User: A glutamate juts from a helix at the tail of the bacterial ribosome maturation factor RimM, a negative charge among isoleucine and leucines. How does this nanobody meet that surface?

The target is: MQKREETHEENHYVVIGKILDTYGLGGGLKLQAYLDRKRWKGIRRVYLKRRGGPYVPFELESLKAHGKDQLIVKFAGFDSLEKVKGFKGAKVFLPRKELPSKKRGEYYYFELEGLEVITESGKPLGKVSGVVEQKPYDLLEIDGGKTYIPFVKELVKDVNIEGRKLVVSNILSEL

The starting nanobody is: DVQLQASGGGSVQAGGSLRLSCVASQNIDTFEWMGWYRQVPGSQRERVALIHKDIGIYAGSVEGRFTISRDNAKNSIYLQMNNLKPEDSAVYYCRAKRDRSYWGQGTQVTVSS

The two are predicted to dock like this:
Amino acid sequence: MQKREETHEENHYVVIGKILDTYGLGGGLKLQAYLDRKRWKGIRRVYLKRRGGPYVPFELESLKAHGKDQLIVKFAGFDSLEKVKGFKGAKVFLPRKELPSKKRGEYYYFELEGLEVITESGKPLGKVSGVVEQKPYDLLEIDGGKTYIPFVKELVKDVNIEGRKLVVSNILSEL
Amino acid sequence: DVQLQASGGGSVQAGGSLRLSCVASQNIDTFEWMGWYRQVPGSQRERVALIHKDIGIYAGSVEGRFTISRDNAKNSIYLQMNNLKPEDSAVYYCRAKRDRSYWGQGTQVTVSS
């Protein structure tokens, strides 16, 4: 029995969307995008996973904007409804290393989810359960909405994605 | 010595608004942060809102309904409470933190159905 040290990463794939339904008769698929639709422009290949199965690659042939945050996609070689009707409900993945580049100091919302929130002095405050996008700054949702922390540098002192920790100002120890 | 005077409580119907005020006896820029807490008899005091500089930090139960602010010229902080609910009924206390915590006397907020 081989022993393997666990790194902080649970798996090498990140969900970037979900197939909602087929679209038309020519193999189109309606996709809910979890990445900004503009970031999909450079993605050539995605992976689908069936329950209990492996991550299977599919080459993107075309992408079209649809509504507010959806795409119509076609996979190369999947040009009929019959070939794609089984894809409904499938989650769409990328390997972490193939994610589009982000600017320094930017984080994907999924990277922030699940981070353990601790104060500078080490007091645990809970876990990031989500991010609420709003102006003038985003909010980190803690423990399902028990509290919300503005995602600003006055309050968020360090973000350690690899260590799965988010360090906040000691003024929040009163939470 | 620091004194904090809270005021602005009262009775309102659900959906109404109130504005609480807290006046400090010293320049509020000397405090690391100030805030509002509330207490229902028999329960521990709970944090409602903090203000650090101009950044408000809110309990989830009041997020989007309450706004904390400050006016340095008047040595005051405020809590604007909108869309009040019966569960917001409590004694509200002002707090300021520096070398230690300073507390004001409470002001009663009562929200009826």
């Amino acid at each position: 029995m081989q022993k393997r040290e666990e790194t902080h990463e649970e798996n090498h794939y990140v969900v970037i969307g979900k197939i909602l339904d087929t679209y038309g008769l020519g193999g189109g698929l309606k996709l809910q995008a979890y990445l900004d639709r503009k970031r999909w422009k450079g993605i050539r290949r995605v992976y689908l996973k069936r329950r209990g199965g492996p991550y299977v690659p599919f080459e993107l042939e075309s992408l079209k904007a649809h509504g507010k945050d959806q795409l119509i996609v076609k996979f190369a070689g999947f040009d009929s409804l019959e070939k794609v009707k089984g894809f409904k409900g499938a989650k769409v993945f990328l390997p972490r290393k193939e994610l589009p580049s982000k600017k320094r100091g930017e984080y994907y919302y999924f990277e922030l989810e699940g981070l353990e929130v601790i104060t500078e002095s080490g007091k645990p405050l809970g876990k990031v359960s989500g991010v609420v996008e709003q102006k003038p700054y985003d909010l980190l949702e803690i423990d399902g909405g028990k509290t919300y922390i503005p995602f600003v540098k006055e309050l968020v002192k360090d973000v350690n994605i690899e260590g799965r920790k988010l360090v906040v100002s000691n003024i929040l120890s009163e939470l | 010595d620091v004194q904090l005077q809270a005021s602005g409580g009262g009775s309102v119907q659900a959906g109404g608004s109130l504005r609480l005020s807290c006046v400090a006896s010293q320049n509020i820029d000397t405090f690391e942060w100030m805030g509002w807490y509330r207490q229902v008899p028999g329960s521990q005091r709970e944090r409602v809102a903090l203000i650090h500089k101009d950044i408000g930090i809110y309990a989830g139960s009041v997020e989007g309904r309450f706004t904390i602010s400050r006016d340095n010229a008047k040595n005051s902080i405020y809590l604007q409470m909108n869309n009040l609910k019966p569960e917001d009924s409590a004694v509200y206390y002002c707090r300021a933190k520096r070398d230690r915590s300073y507390w004001g006397q409470g002001t009663q907020v009562t929200v009826s159905s």

Advisor: That glutamate, Glu174, forms a salt bridge with the nanobody's Arg95 in CDR3. CDR1 rests on the target's Ile171, and CDR2 reaches Pro150, Leu155 and Leu172. Numbering is sequential along each chain, with no antibody scheme, and every residue mentioned above 130 is the target's. All structures and binding changes here are computed, not measured.

User: What does G56W/I57F do in the first round?

Advisor: It is predicted to destabilize the complex. In CDR2, Gly56 only grazes Tyr137 and Pro150, while Ile57 nestles against Pro150, Leu155 and Leu172. The variant has no reliable pose. Two added aromatic side chains may crowd the loop, but their effects cannot be separated.

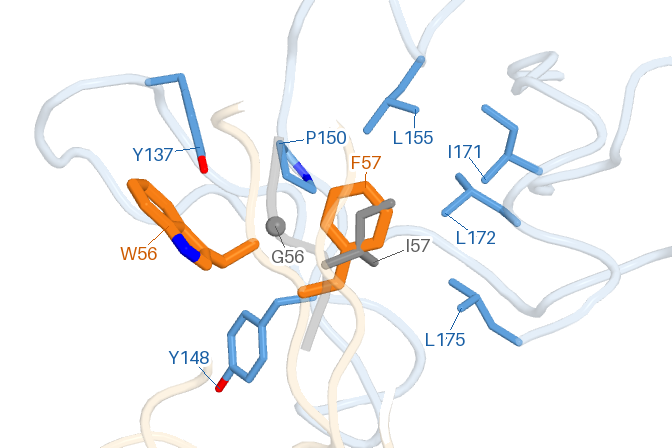
G56W/I57F near the target's Tyr137, Pro150 and Leu155, with old side chains gray, new ones orange and target residues blue. These views use one predicted model apiece and draw its polar contacts as dashes; some don't hold up in repeat predictions, and the text doesn't count them.

User: And H52Y/I57M?

Advisor: It performs about like the start in silico. Flexible, nonpolar Met57 keeps isoleucine's partners, and Tyr52 in CDR2 adds Leu155 to histidine's contact with Ile171. The hydrogen bond from Tyr58's backbone to Thr147 disappears, perhaps offsetting that gain.

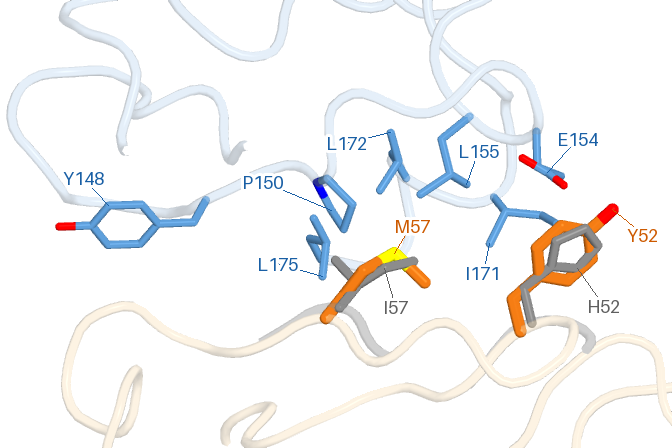
H52Y/I57M beside the target's Pro150, Leu155, Ile171 and Leu172.

User: How does E32D/I57F fare?

Advisor: By the model, it is far less likely to bind. Glu32 in CDR1 originally leans on Ile171, and aspartate has less reach, but no trustworthy pose emerges. Phe57 has now featured in two setbacks, suggesting that a rigid ring fits poorly, though it is never tested alone.

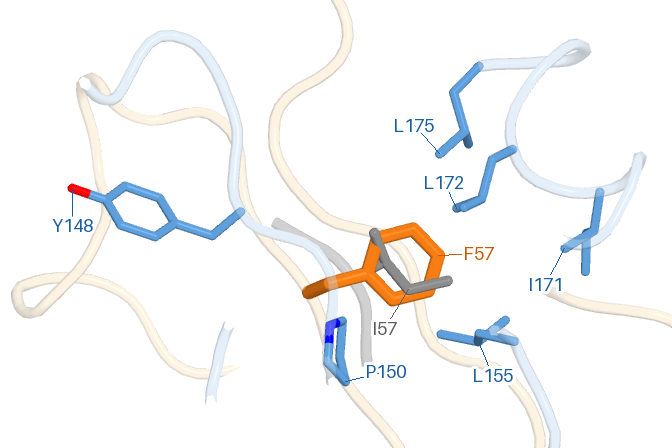
I57F among the target's Pro150, Leu155 and Leu172.

User: What about E32T/G56Y?

Advisor: Predicted stability is essentially unchanged. Thr32 keeps Ile171 and hydrogen-bonds to Glu174, while Tyr56 bonds to Tyr137 through its backbone, so position 56 can take a ring. Trp33 engages more of the helix, but Ile57 leaves Leu155 and Leu172, and Tyr58 loses its bond.

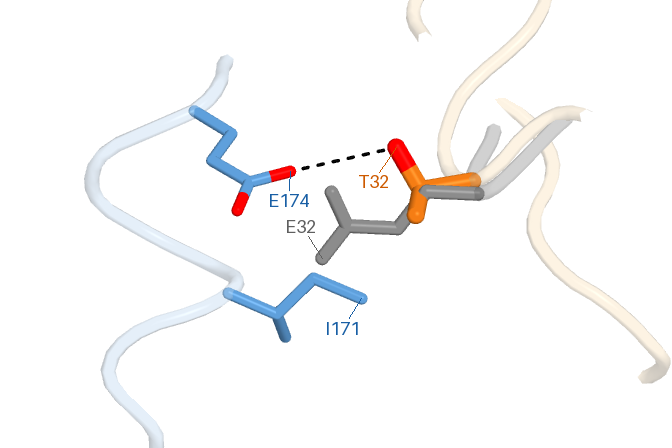
E32T near the target's Ile171 and Glu174, with the old binder laid onto the new pose.

User: What comes of H52V/G56M?

Advisor: The model finds it about as likely to bind as the start. Val52 still touches Ile171, Met56 makes the backbone bond to Tyr137, and Ile55 gains Tyr137 and Val152. Tyr58 again loses its bond to Thr147, so the changes may cancel.

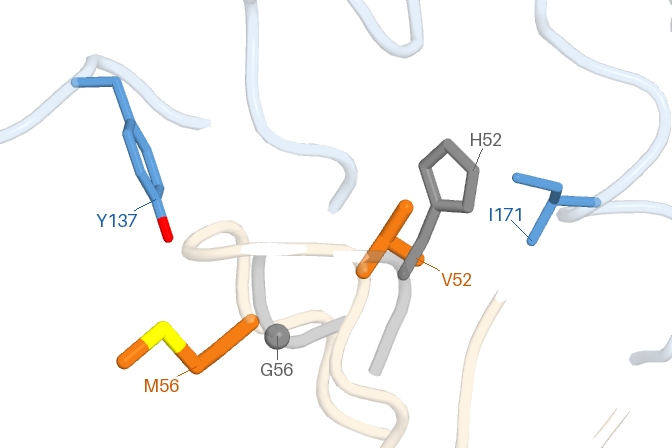
H52V/G56M with the target's Tyr137 and Ile171.

User: And L50Q/I57P?

Advisor: It underperforms badly in silico. Leu50 in CDR2 only brushes Ile171, whereas Ile57 sits in a hydrophobic patch. With no dependable pose, the cause is uncertain: proline could distort the loop, and glutamine brings a polar group near greasy residues.

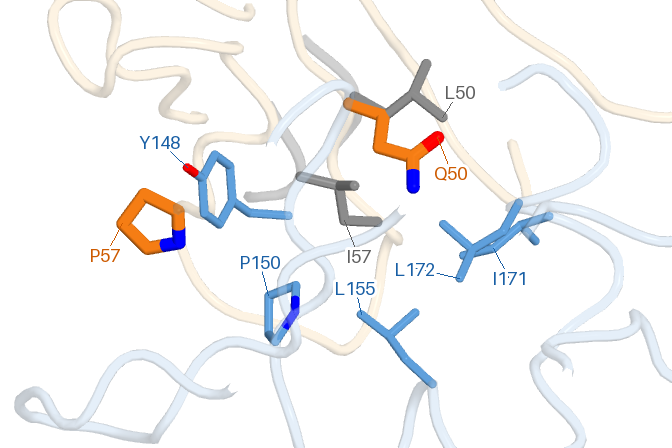
L50Q/I57P near the target's Pro150, Leu155 and Ile171, with the variant laid onto the earlier pose.

User: What happens with E32I/L50I?

Advisor: It neither stabilizes nor destabilizes the predicted complex appreciably. Ile32 keeps Ile171, so that contact needs no acid, and Ile50 skims Leu175 instead of Ile171. Trp33 gains helix contacts, while Ile57 loses both leucines and framework Gly60 loses its backbone bond with Lys146.

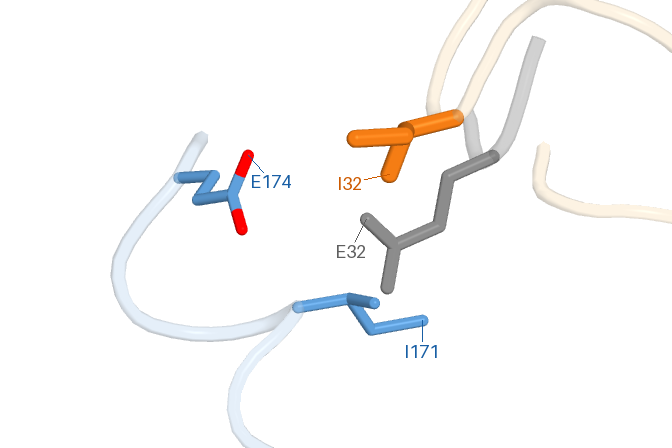
E32I beside the target's Ile171 and Glu174.

User: How about I55D/G56I?

Advisor: The prediction is a strongly destabilized complex, with no pose to trust. Ile55 in CDR2 had rested on Pro150. Aspartate would put a charge on that nonpolar surface, near acidic Glu154, and branched isoleucine may strain the backbone where glycine sat.

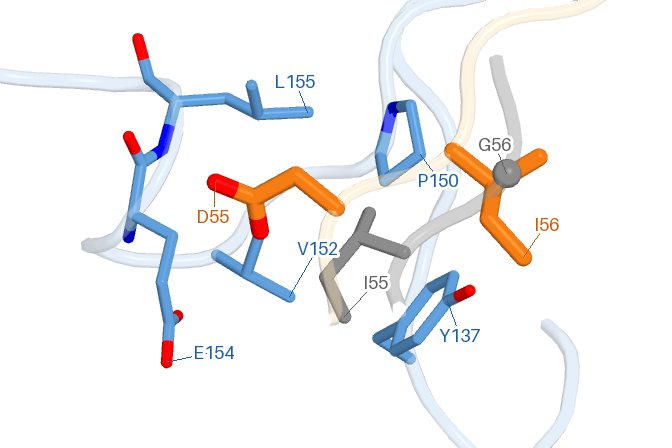
I55D/G56I near the target's Tyr137, Pro150 and Glu154, with the variant laid onto the earlier pose.

User: And L50Y/I55A?

Advisor: This pair is less likely to bind, by the model, and its placement is uncertain. Alanine offers Pro150 less surface than Ile55 does, while tyrosine may be too bulky where Leu50 just reaches Ile171. Either could be responsible.

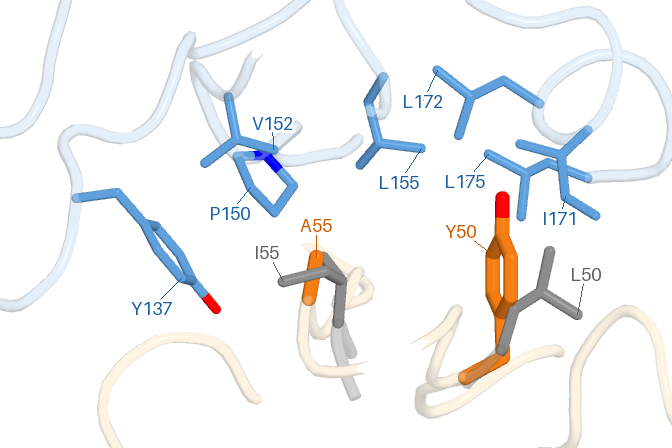
L50Y/I55A near the target's Pro150, Ile171 and Leu175.

User: What does E32P/R95V do?

Advisor: It underperforms the start in silico and yields no convincing pose. Valine cannot reproduce Arg95's salt bridge with Glu174, and proline may reshape CDR1 where Glu32 met Ile171.

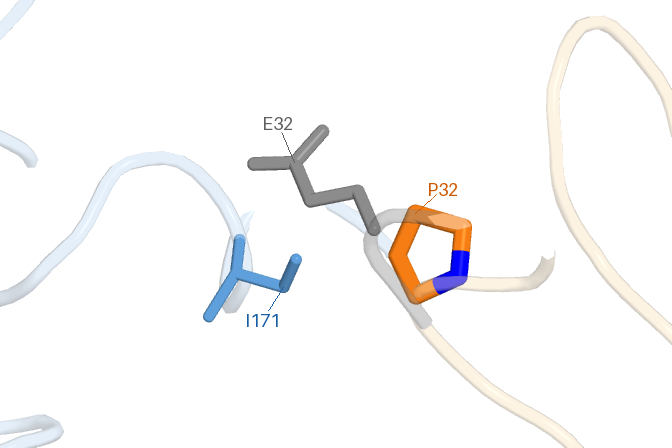
E32P beside the target's Ile171.

User: What about W33F/Y58F?

Advisor: It is predicted to stabilize the complex and becomes the best design so far. Phe33 in CDR1 lies against Ile171 and Glu174 as tryptophan did, and Phe58 in CDR2 keeps the backbone bond to Thr147. Both rings shed a polar group, but the unchanged contacts do not explain the gain.

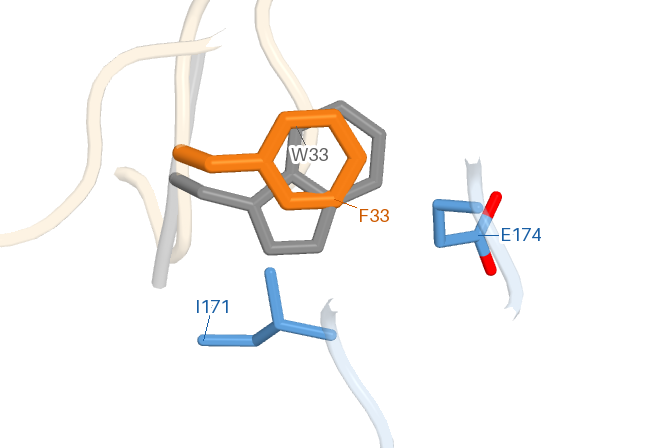
W33F against the target's Ile171 and Glu174.

User: On that background, how does H52V/R95N do?

Advisor: The model makes it less likely to bind than the best design so far. Val52 retains Ile171, but Asn95, shorter and uncharged, loses Glu174 and finds no stable partner. Phe58's bond to Thr147 also goes. Since Val52 was tolerated earlier, R95N is the likelier cause.

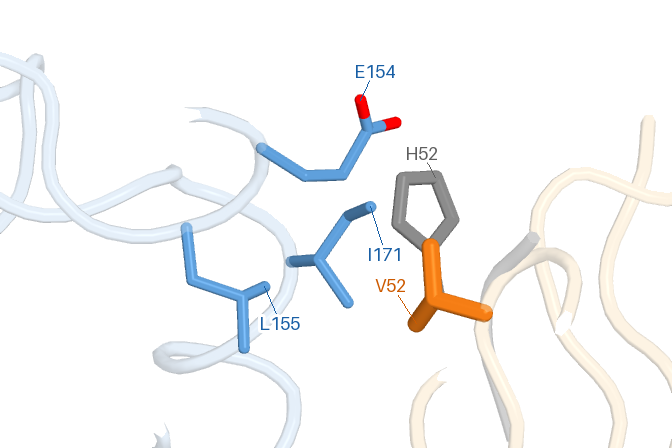
H52V near the target's Glu154, Leu155 and Ile171.

User: And I55F/A59Y?

Advisor: It outperforms the best design so far by a wide margin in silico and replaces it. Ile55 touches Pro150 and Glu154 in this background, and the broader Phe55 adds Tyr137 and Val152. Tyr59 in CDR2 rests on Thr147, which alanine hardly reached. His52 gains a hydrogen bond to Glu154, and Lys53 settles against it too. Fuller packing plausibly outweighs the loss of Phe58's bond to Thr147 and Arg95's salt bridge.

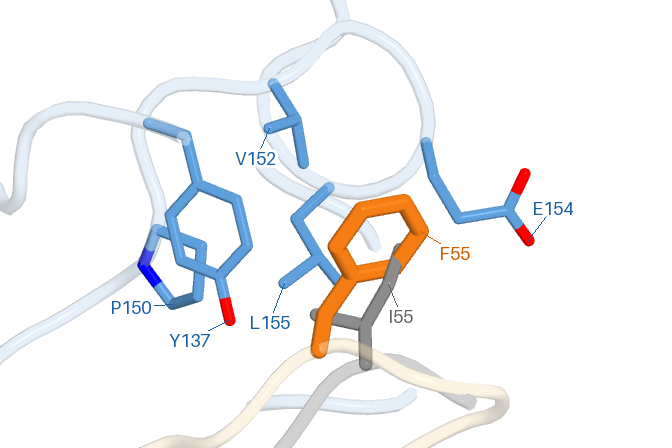
I55F with the target's Tyr137, Pro150, Val152 and Glu154.

User: What follows from H52I/Y59D?

Advisor: A large destabilization is predicted, so both are discarded. Ile52 trades histidine's hydrogen bond with Glu154 for contact with Leu155 and Ile171. Asp59 gives up the ring's hold on Thr147 and scarcely reaches Lys146. Neighboring Phe58 and Gly60 lose contact with Tyr148 and Gly145, suggesting that this stretch loosens. Arg95's salt bridge returns without rescuing the design.

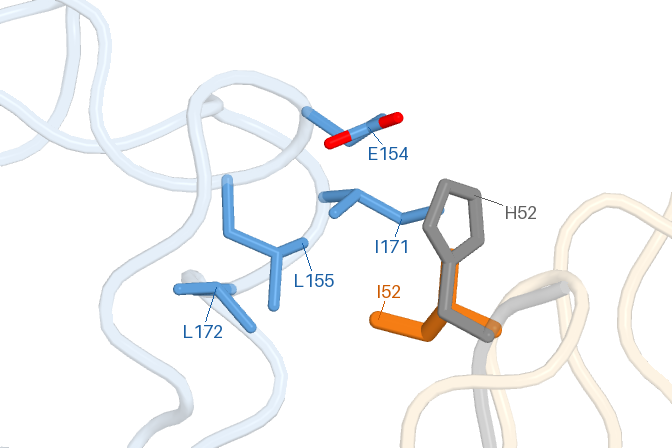
H52I among the target's Glu154, Leu155 and Ile171.

User: How does E32K/L50A compare?

Advisor: It is more likely to bind, by the model, and is carried forward. Glu32 lay on Ile171, whereas Lys32 forms a salt bridge with Glu174. Ala50 keeps leucine's contact with Leu175, and Arg95 gains a hydrogen bond to Glu174's backbone. Reversing a charge beside an acid is an appealing explanation, although the smaller residue at 50 may contribute.

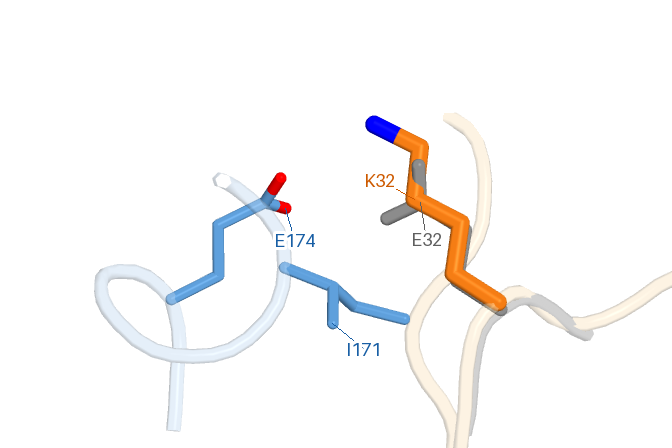
E32K beside the target's Ile171 and Glu174.

User: And K53S/I57R?

Advisor: In silico it heavily underperforms the best design so far, and the pose shifts. Ser53 loses lysine's salt bridge with Glu154. Ile57 had nestled among Leu155, Leu172 and Leu175, but Arg57 only skims Pro150, probably because a charge suits those leucines poorly. His52 lets go of Glu154, and Ala50 of Leu175.

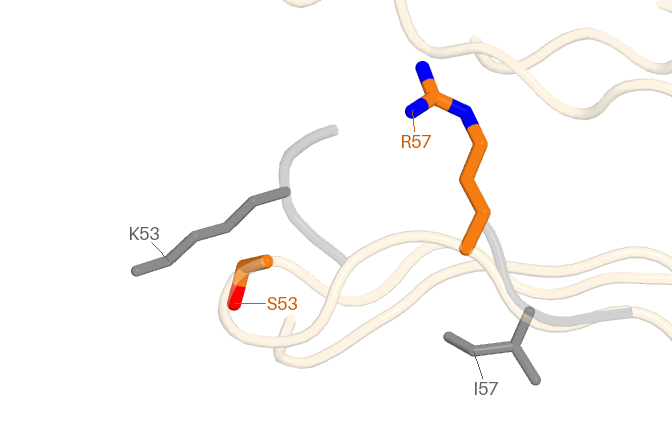
K53S/I57R with the old binder laid onto the new pose and no target residue close enough to draw.

User: What about F55S/Y59F?

Advisor: Predicted binding is about level, so the best design so far stays. Phe59 keeps Thr147 and Leu175, suggesting that tyrosine's hydroxyl is dispensable. Ser55 retains Tyr137 and Pro150 but loses Val152 and Glu154, while Ile57 gains Pro150. The bonds from His52 and Lys53 to Glu154 vanish at little apparent cost, which the contacts do not explain.

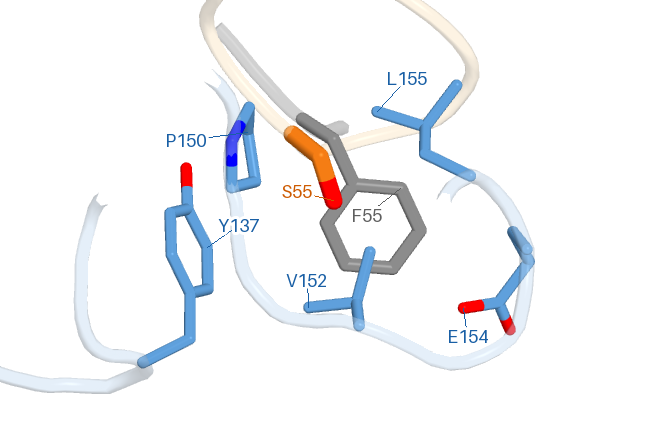
F55S near the target's Tyr137, Pro150, Val152 and Glu154.

User: Which design is best overall?

Advisor: The one carrying E32K/W33F/L50A/I55F/Y58F/A59Y, which is far more likely to bind than the start, by the model, and has a confidently predicted interface.

Its sequence is: DVQLQASGGGSVQAGGSLRLSCVASQNIDTFKFMGWYRQVPGSQRERVAAIHKDFGIFYGSVEGRFTISRDNAKNSIYLQMNNLKPEDSAVYYCRAKRDRSYWGQGTQVTVSS

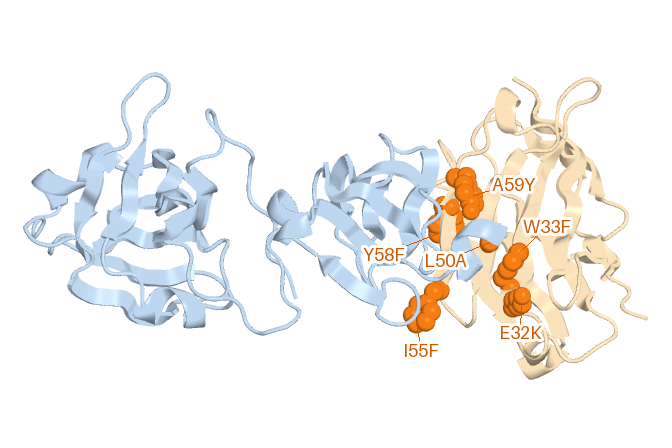
The whole final complex, with the target pale blue, the binder pale orange and side chains that differ from the start as orange spheres.

User: So what does this target want from a binder?

Advisor: The predictions favor a hydrophobic center with positive charges around it. Ile57 meets the target's Leu155, Leu172 and Leu175, with methionine tolerated earlier, and Phe33 covers Ile171. Lys32 and CDR3's Lys97 pair with Glu174, while Arg95 bonds to its backbone.

They also favor a ring at 59 against Thr147 and Leu175, beside backbone bonds from Phe58 to Tyr148 and from Gly60 to Gly145 and Lys146. Phe55 covers Tyr137, Pro150 and Val152, and His52 and Lys53 engage Glu154, yet the Ser55 variant holds level with much of this gone.

Since substitutions come in pairs, the warnings are inferences. The predictions disfavor phenylalanine, proline or arginine at 57, aspartate at 55 or 59, glutamine or tyrosine at 50, and short, uncharged replacements for Arg95.